Target, a gammaproteobacterial acylphosphatase: MVRRREWRVCGRVQGVWFRGATRQQGRRLGVSGVARNRVDGSVQVIAEGSDEALQKLAQWLQVGPEHARVDSVVDIDPPSGETLDDGFYVA

Starting nanobody: EVQLQASGGGFVQPGGSLRLSCAASGAPLNFFFMGWFRQAPGKEREFVSAIGVFDPDLHYYADSVKGRFTISRDNSKNTVYLQMNSLRAEDTATYYCAWMQNVKRTSSEKYWGQGTQVTVSS

Folding the sequences together gives this model.
């Protein structure tokens, strides 16, 4: 069953290849979604996939790539309803 | 009920190896990692290593142990291991098994097992 989840990732998460690394993880996990920089310095992640794949993505977001410092990962409920294309993208 | 049982400590000479084990029963909600901390006498407890609960290909190490320690997990036994090679005197500590939410930041709650002593001495 396909589910949608959204996270706001806070910390030193822009300028550290966070969005690109998130795309790699989404593609590896078979998750459709987008990772988007926000003006407040956070990264918005919206994703659709199986519960298992989304849980693995949430796990990875707690840490991020090597040079990121993730201070928090906040679930956004209900998630934004924007249309997602197949695959995982950077915006 | 969440319980953690750490074992495998002992005495070893510098350059030697030990393998620590942590058997877990139960799992707390919203905890993404299992791993190890250590505490030497007179020092604060410090992060050693962590492995992902949902995706065990995710593993992390403190800089002081990279290349010498390897964390792994046996899902069939719900057990986490820490292979410690090329041990040094500064690795002497009580090692604690823990559940963790975020291994790079310490603001999350953790569940701790009883520690196991590792002593590296001539």
């Amino acid at each position: 069953m396909v589910r949608r989840r959204e996270w706001r990732v806070c910390g030193r998460v822009q300028g550290v290849w966070f969005r690109g690394a998130t795309r790699q993880q989404g593609r590896r996990l078979g998750v459709s979604g987008v990772a988007r920089n926000r003006v407040d310095g956070s990264v918005q992640v919206i994703a659709e996939g199986s519960d298992e794949a989304l849980q693995k993505l949430a796990q990875w977001l707690q840490v991020g790539p090597e040079h990121a410092r993730v201070d928090s990962v906040v679930d956004i409920d209900p998630p934004s309803g924007e249309t997602l294309d197949d695959g995982f993208y950077v915006a | 009920e969440v319980q953690l049982q750490a074992s495998g400590g002992g005495f070893v000479q510098p350059g030697g190896s030990l393998r620590l084990s942590c058997a877990a029963s139960g799992a707390p909600l919203n905890f993404f990692f299992m791993g190890w901390f250590r505490q030497a006498p007179g020092k604060e407890r410090e992060f050693v290593s962590a492995i992902g609960v949902f995706d065990p290909d995710l593993h992390y190490y403190a800089d002081s142990v990279k290349g010498r320690f390897t964390i792994s997990r046996d899902n069939s036994k719900n057990t986490v291991y820490l292979q410690m090679n090329s041990l040094r005197a500064e690795d002497t500590a009580t090692y604690y098994c823990a559940w963790m939410q975020n291994v790079k930041r310490t603001s999350s709650e953790k569940y701790w097992g009883q520690g196991t002593q590792v002593t590296v001495s001539s």

Residues are numbered sequentially along each chain, without an antibody scheme. The site centres on a helical stretch of the target, Gln55 to Val63, flanked by Arg28 on another helix and by the strand carrying Val70 and Asp71.

The nanobody's CDR1 lays Phe32 and Phe33 against this stretch. In CDR2, the backbone of residues 53 to 55 hydrogen-bonds to target Gln59, and Asp55 forms a salt bridge with target Arg28. CDR3 and framework Tyr60 touch target Val63, and CDR3 continues to the strand, where its Arg105 pairs with target Asp71. All structures and outcomes here are computed, and none has been tested by experiment.

## Variant 1: Phe32Met

With Phe32Met in CDR1, predicted binding is reduced. The phenylalanine lies across target Ala58, Gln59 and Gln62, whereas methionine reaches only Gln59. A flexible chain probably covers this patch less well than a flat ring, and a new hydrogen bond from binder Lys104 to the backbone of target Val63 does not compensate.

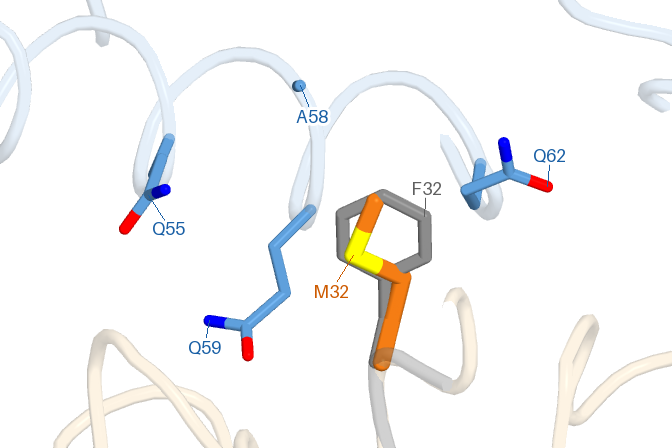
Phe32Met, with the old side chain in gray, the new one in orange, and target Gln55, Ala58, Gln59 and Gln62 in blue. Only one of the repeated predictions is pictured each time, with dashes for its possible hydrogen bonds; the discussion ignores those that don't recur across predictions.

## Variant 2: Phe32Leu and Asp55Gly

Pairing Phe32Leu with Asp55Gly gives a variant that is inferior by the score. It has no reliable pose, so its contacts cannot be read. The substitutions remove both the CDR1 ring and the CDR2 side chain that meets target Arg28 and Lys56, and either could be responsible.

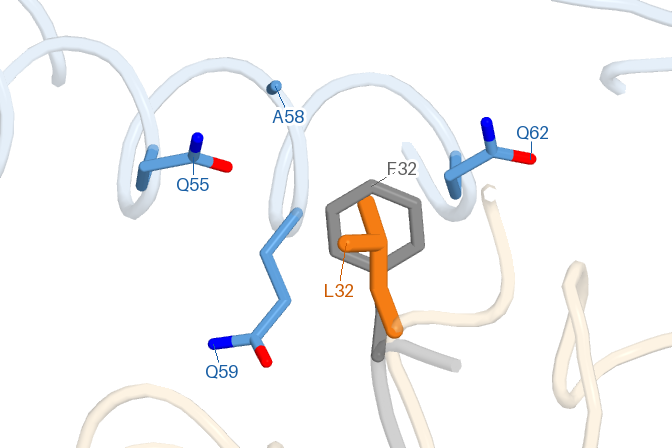
Phe32Leu beside target Gln55, Ala58, Gln59 and Gln62.

## Variant 3: Phe33Ser and Asp55Asn

When Phe33Ser and Asp55Asn are combined, the modelled interface deteriorates sharply, and the nanobody cannot be placed with confidence. Serine is too small to replace a ring spanning target Gln59, Gln62 and Val63, and asparagine lacks the charge that paired with target Arg28. The two effects cannot be separated.

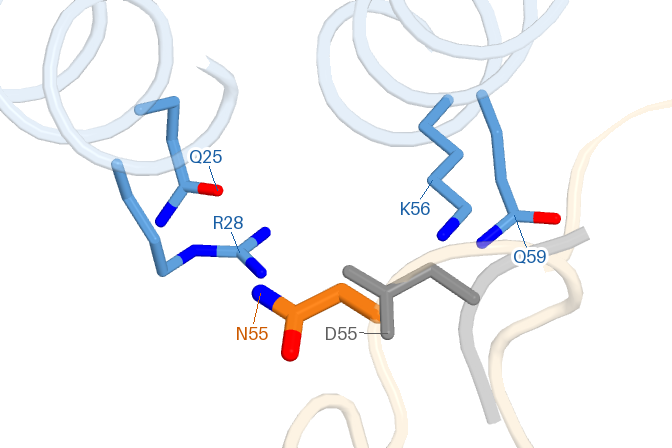
Asp55Asn laid onto the earlier design's pose, near target Gln25, Arg28, Lys56 and Gln59.

## Variant 4: Gly52Asp

Gly52Asp, in CDR2, greatly reduces predicted binding and leaves the pose uncertain. The glycine only grazes target Gln59, but it directly precedes the three residues whose backbone binds that glutamine. A charged side chain here may crowd the contact or distort the loop.

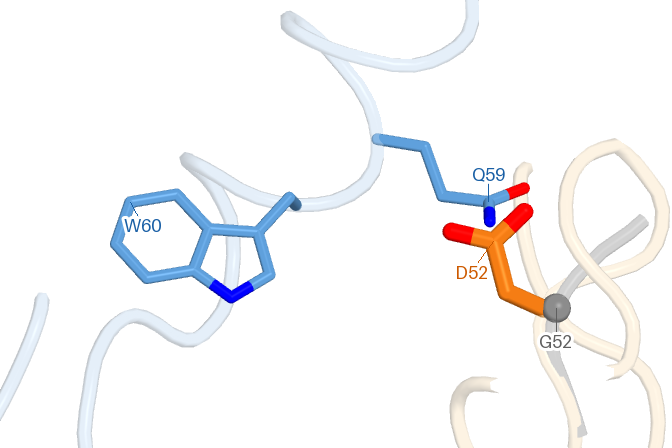
Gly52Asp laid onto the earlier design's pose, beside target Gln59 and Trp60.

## Variant 5: Leu58Met

With Leu58Met in CDR2, the modelled interface improves. Leucine rests on target Gln59 and Trp60; methionine keeps both and extends to Val63. Its longer, unbranched chain seems better able to follow the nonpolar surface between the tryptophan and the valine. This becomes the best design so far, and Met58 is carried forward.

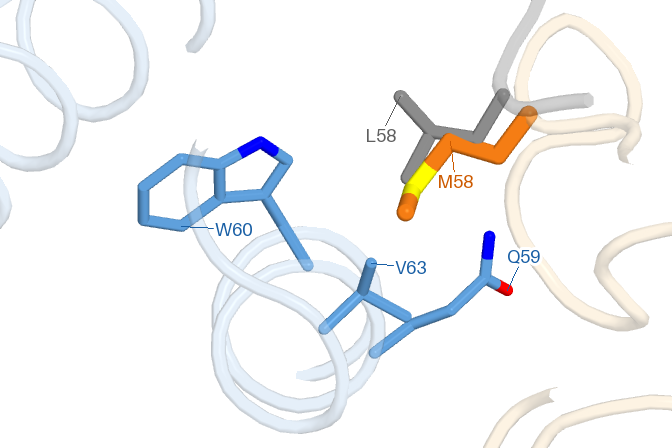
Leu58Met with target Gln59, Trp60 and Val63.

## Variant 6: Thr106Pro

Thr106Pro, in CDR3, leaves predicted binding essentially unchanged. Neither residue makes a lasting contact with the target, and the loop apparently tolerates proline's restricted backbone without profiting from it. Thr106 stays.

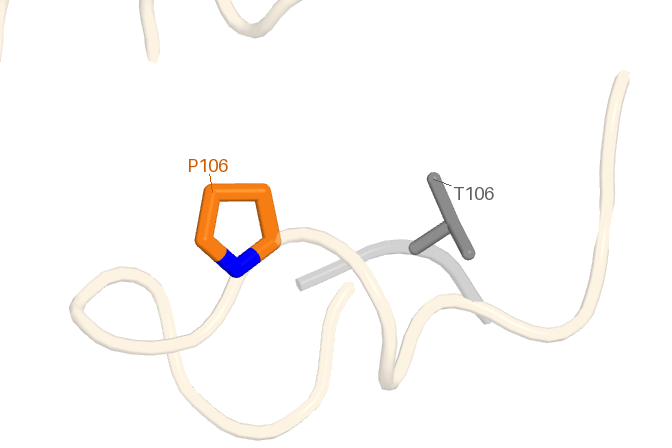
Thr106Pro, with the old binder laid onto the new pose and no target residue near enough to draw.

## Variant 7: Phe33Ala and Gly52Ala

The variant carrying Phe33Ala and Gly52Ala is far inferior by the score, with no dependable pose. One substitution strips the ring from target Gln59, Gln62 and Val63, while the other adds a methyl group where Gln59 meets CDR2. Lost packing and new crowding are both plausible causes.

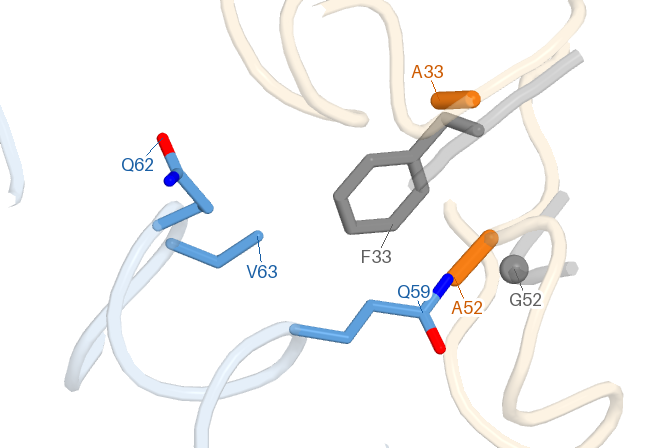
Phe33Ala and Gly52Ala with target Gln59, Gln62 and Val63.

## Variant 8: Phe32Thr

Under Phe32Thr, predicted binding is greatly reduced. The short, branched threonine holds target Gln59 but loses Ala58 and Gln62. CDR3 picks up contacts, Gln101 with target Gln62 and Lys104 with target Val63, yet these appear to be a poor exchange for the ring.

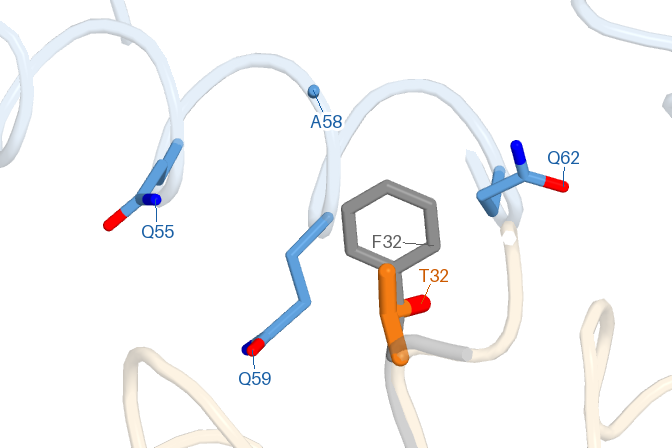
Phe32Thr against target Gln55, Ala58, Gln59 and Gln62.

## Variant 9: Leu29Ser and Phe32Tyr

Leu29Ser and Phe32Tyr, both in CDR1, together improve predicted binding. Position 29 has no persistent target contact with either residue, and tyrosine preserves the ring's packing on target Ala58, Gln59 and Gln62.

Elsewhere, binder Lys104 gains packing on target Val63, while Phe54 loses its packing on target Gln59 and Arg105 its hydrogen bond to the backbone of target Asp71. These shifts do not clearly explain the gain, and neither substitution can be credited alone. Both join Met58 in the best design so far.

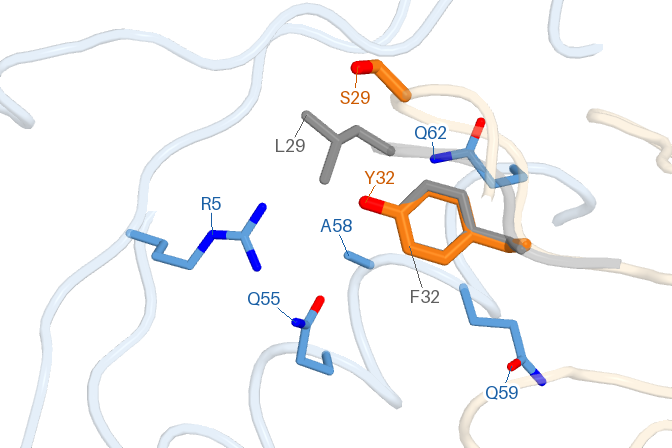
Phe32Tyr and Leu29Ser, with target Arg5, Gln55, Ala58, Gln59 and Gln62.

## Variant 10: Phe54Tyr and Val103Pro

Adding Phe54Tyr in CDR2 and Val103Pro in CDR3 makes the design superior by the score. Tyrosine does what phenylalanine did, lying on target Gln55 and Lys56 with its backbone bonded to Gln59. Proline sits against target Val63, which the valine only brushed.

Binder Asn102 now also packs on Val63, and Arg105 regains its bond to the backbone of target Asp71. Proline may hold CDR3 in a favourable shape, although the tyrosine could also contribute. Both are carried forward in the best design so far.

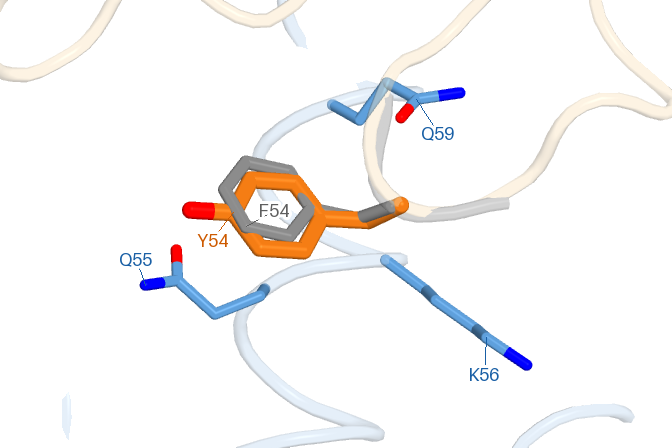
Phe54Tyr next to target Gln55, Lys56 and Gln59.

## Variant 11: Asp55Leu

After Asp55Leu, predicted binding is about the same. The salt bridge to target Arg28 disappears, but leucine retains the packing on target Lys56 and the backbone bond to Gln59. Binder Tyr54 gains a hydrogen bond to target Gln55, and Asn102 slips off target Val63. The salt bridge thus looks dispensable, perhaps because water already competes for these charges. Asp55 is retained.

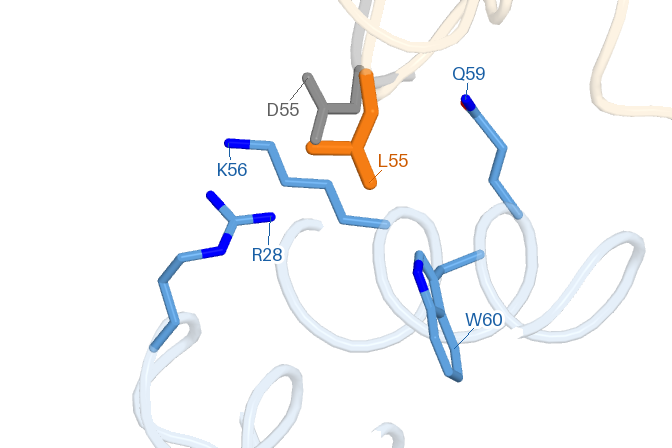
Asp55Leu among target Arg28, Lys56, Gln59 and Trp60.

## Variant 12: Asn102Val

With Asn102Val in CDR3, the modelled interface deteriorates. The asparagine hydrogen-bonds to the backbone of target Gln62 and Val70 and packs on Val63; valine has no polar side-chain group and merely skims Gln62. Binder Lys104 also loses its packing on Val63, and Arg105 its hold on target Asp71, suggesting that the asparagine anchors this part of the loop.

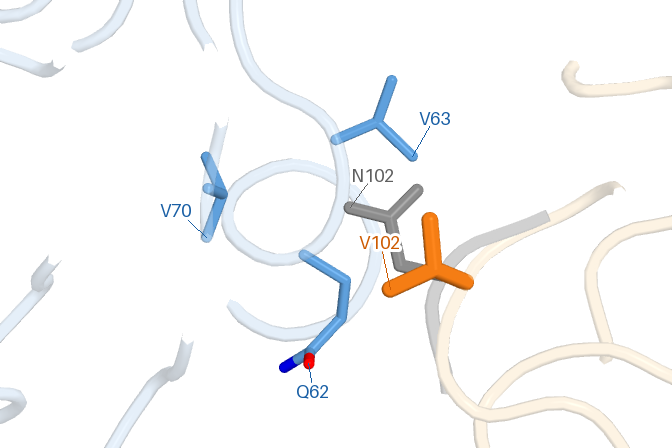
Asn102Val with target Gln62, Val63 and Val70.

## Variant 13: Asn30Arg and Tyr32Ala

The CDR1 pair Asn30Arg and Tyr32Ala reduces predicted binding. Position 30 trades a glancing contact with target Asp75 for one with Gln62. In the best design so far, Tyr32 hydrogen-bonds to target Gln55 as well as covering Ala58, Gln59 and Gln62, and alanine keeps only Gln59.

Binder Phe33 also loses target Gln62, while Arg105 gives up its backbone partners and approaches the like-charged target Arg69. Ring loss fits the earlier results at position 32, but is not isolated here.

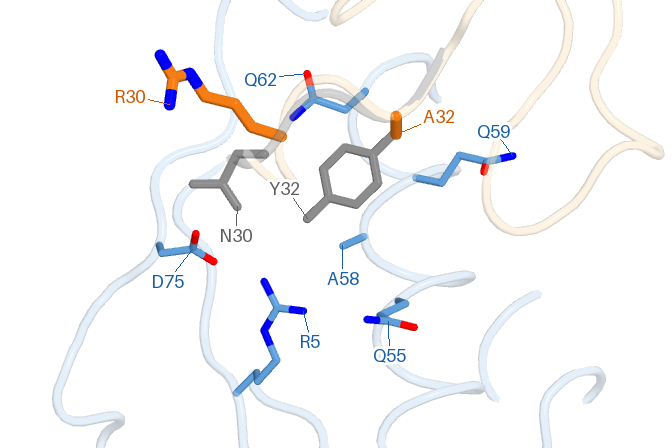
Tyr32Ala and Asn30Arg, with target Arg5, Gln55, Ala58, Gln59, Gln62 and Asp75.

## Variant 14: Asp55Asn and Asn102Tyr

Asp55Asn together with Asn102Tyr is inferior by the score. Asn55 keeps the backbone bond to target Gln59 but loses Arg28 and Lys56. Tyr102 packs on target Gln62 and Ser72 and bonds to the backbone of Val73, replacing the asparagine's bonds to Gln62 and Val70. Since position 55 tolerated leucine, position 102 is the likelier cause, though the lost Lys56 packing may matter too.

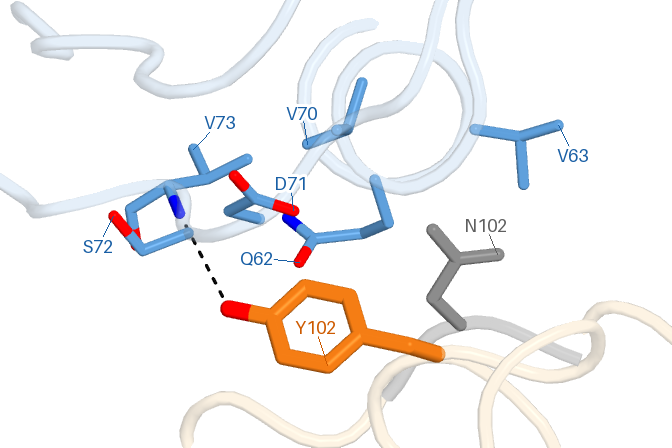
Asn102Tyr alongside target Gln62, Val63 and Val70 to Val73.

## Variant 15: Tyr32Asp

On substituting Tyr32Asp, the modelled interface deteriorates severely. Aspartate touches only target Gln59, giving up the hydrogen bond to Gln55 and the packing on Ala58 and Gln62. Binder Phe33 again loses target Gln62, so the two rings may support each other. Placing a charge against this uncharged patch probably adds to the cost.

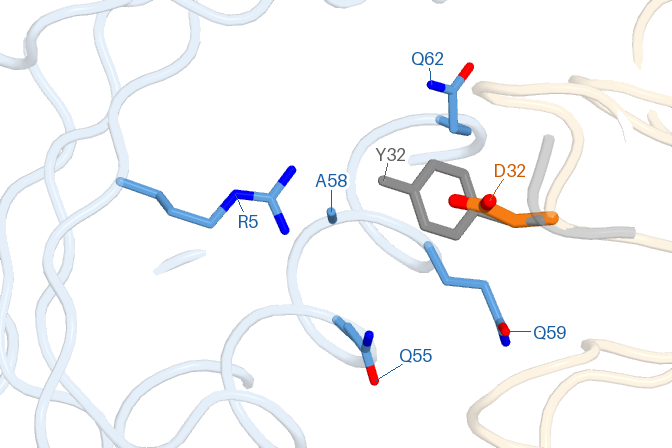
Tyr32Asp facing target Arg5, Gln55, Ala58, Gln59 and Gln62.

## Variant 16: Phe33Gln and Arg105His

With Phe33Gln and Arg105His, predicted binding falls a long way. Gln33 makes only faint contact with target Gln59, Gln62 and Val63, and binder Met58 comes away from Gln59 and Val63. His105 packs on target Arg69 and Asp71 and hydrogen-bonds to Asp71, but lacks the arginine's bonds to the strand backbone. Loosened packing on the helix is a likely cause, though the histidine may share the blame.

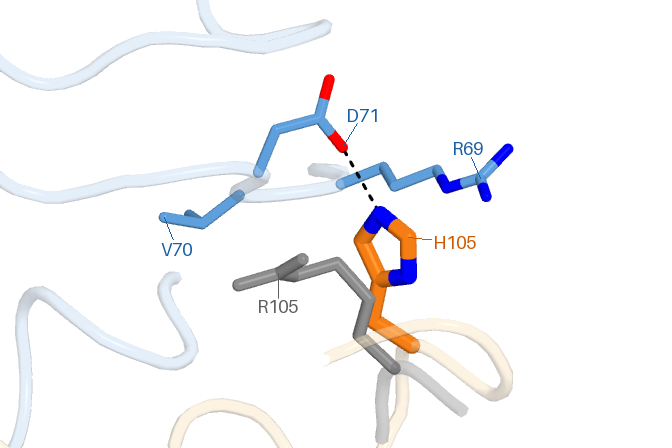
Arg105His by target Arg69, Val70 and Asp71.

## Variant 17: Asn102Met and Arg105Asn

Combining Asn102Met and Arg105Asn in CDR3 yields a design inferior by the score. Methionine spreads over target Gln62 and Val70 to Val73, but makes neither of the asparagine's hydrogen bonds. Asn105 keeps the bond to the backbone of target Val70 and loses Asp71. Binder Tyr54 and Gln101 gain contacts with the helix, while Met58 loses target Val63. Broader packing apparently cannot replace well-placed hydrogen bonds along the strand.

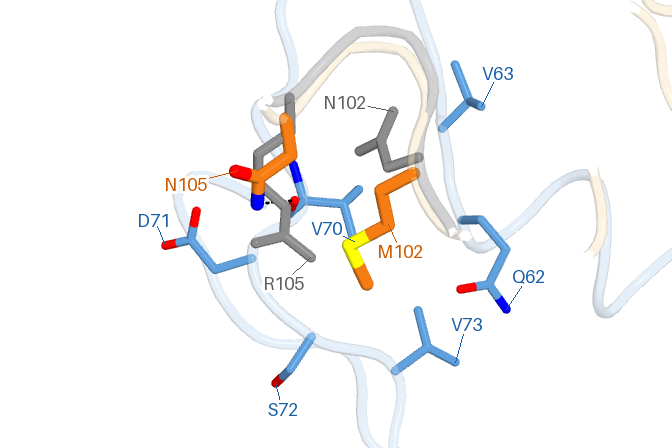
Asn102Met and Arg105Asn with target Gln62, Val63 and Val70 to Val73.

## Variant 18: Gly52Asp and Tyr54Arg

Gly52Asp with Tyr54Arg, both in CDR2, reduces predicted binding drastically, and no trustworthy pose emerges. Gly52Asp did this alone in an earlier design, so it may suffice here. Arginine would replace a ring with a positive charge beside target Lys56, but its own effect is unknown.

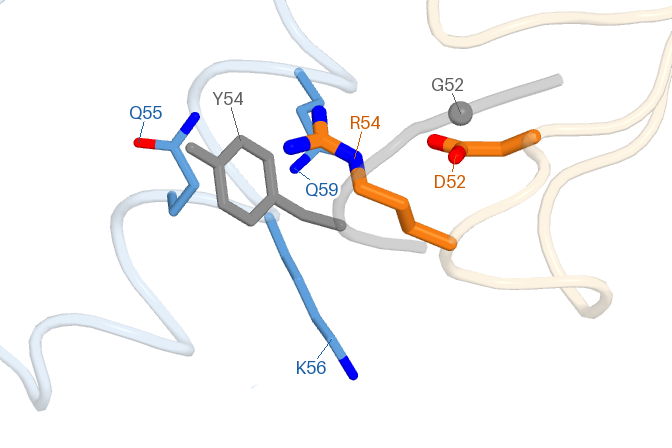
Tyr54Arg and Gly52Asp near target Gln55, Lys56 and Gln59.

## What the target wants

The best design overall is variant 10, carrying Leu29Ser, Phe32Tyr, Phe54Tyr, Leu58Met and Val103Pro. Its interface is confidently modelled, and it is far superior to the start by the score.

Final nanobody: EVQLQASGGGFVQPGGSLRLSCAASGAPSNFYFMGWFRQAPGKEREFVSAIGVYDPDMHYYADSVKGRFTISRDNSKNTVYLQMNSLRAEDTATYYCAWMQNPKRTSSEKYWGQGTQVTVSS

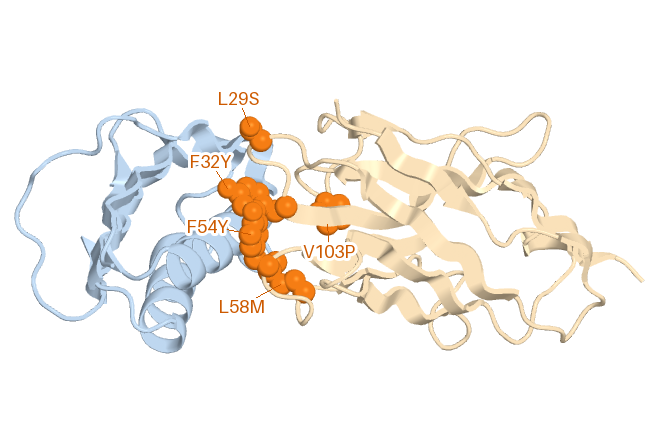
The final complex, with the target pale blue, the binder pale orange and the side chains that differ from the start as orange spheres.

The predictions favour aromatic rings across the target helix. Binder position 32 prefers tyrosine or phenylalanine over target Ala58, Gln59 and Gln62; every variant without a ring there fares worse. Phe33 also appears important, though it is never changed alone. Around target Trp60 and Val63, the models prefer methionine to leucine at binder position 58. Pro103 also packs on Val63, but its benefit is seen only together with Tyr54.

In CDR2, the predictions favour keeping Gly52 and the backbone hydrogen bonds to target Gln59, with a ring at position 54. Position 55 accepts aspartate or leucine, both of which pack on target Lys56. In CDR3 they favour Asn102, whose small amide suits the exposed backbone of target Gln62 and Val70, and, less certainly, Arg105 along the strand.

By these models, the things to avoid are small or charged residues in place of the CDR1 rings, aspartate at position 52, and trading the hydrogen bonds of Asn102 for hydrophobic bulk.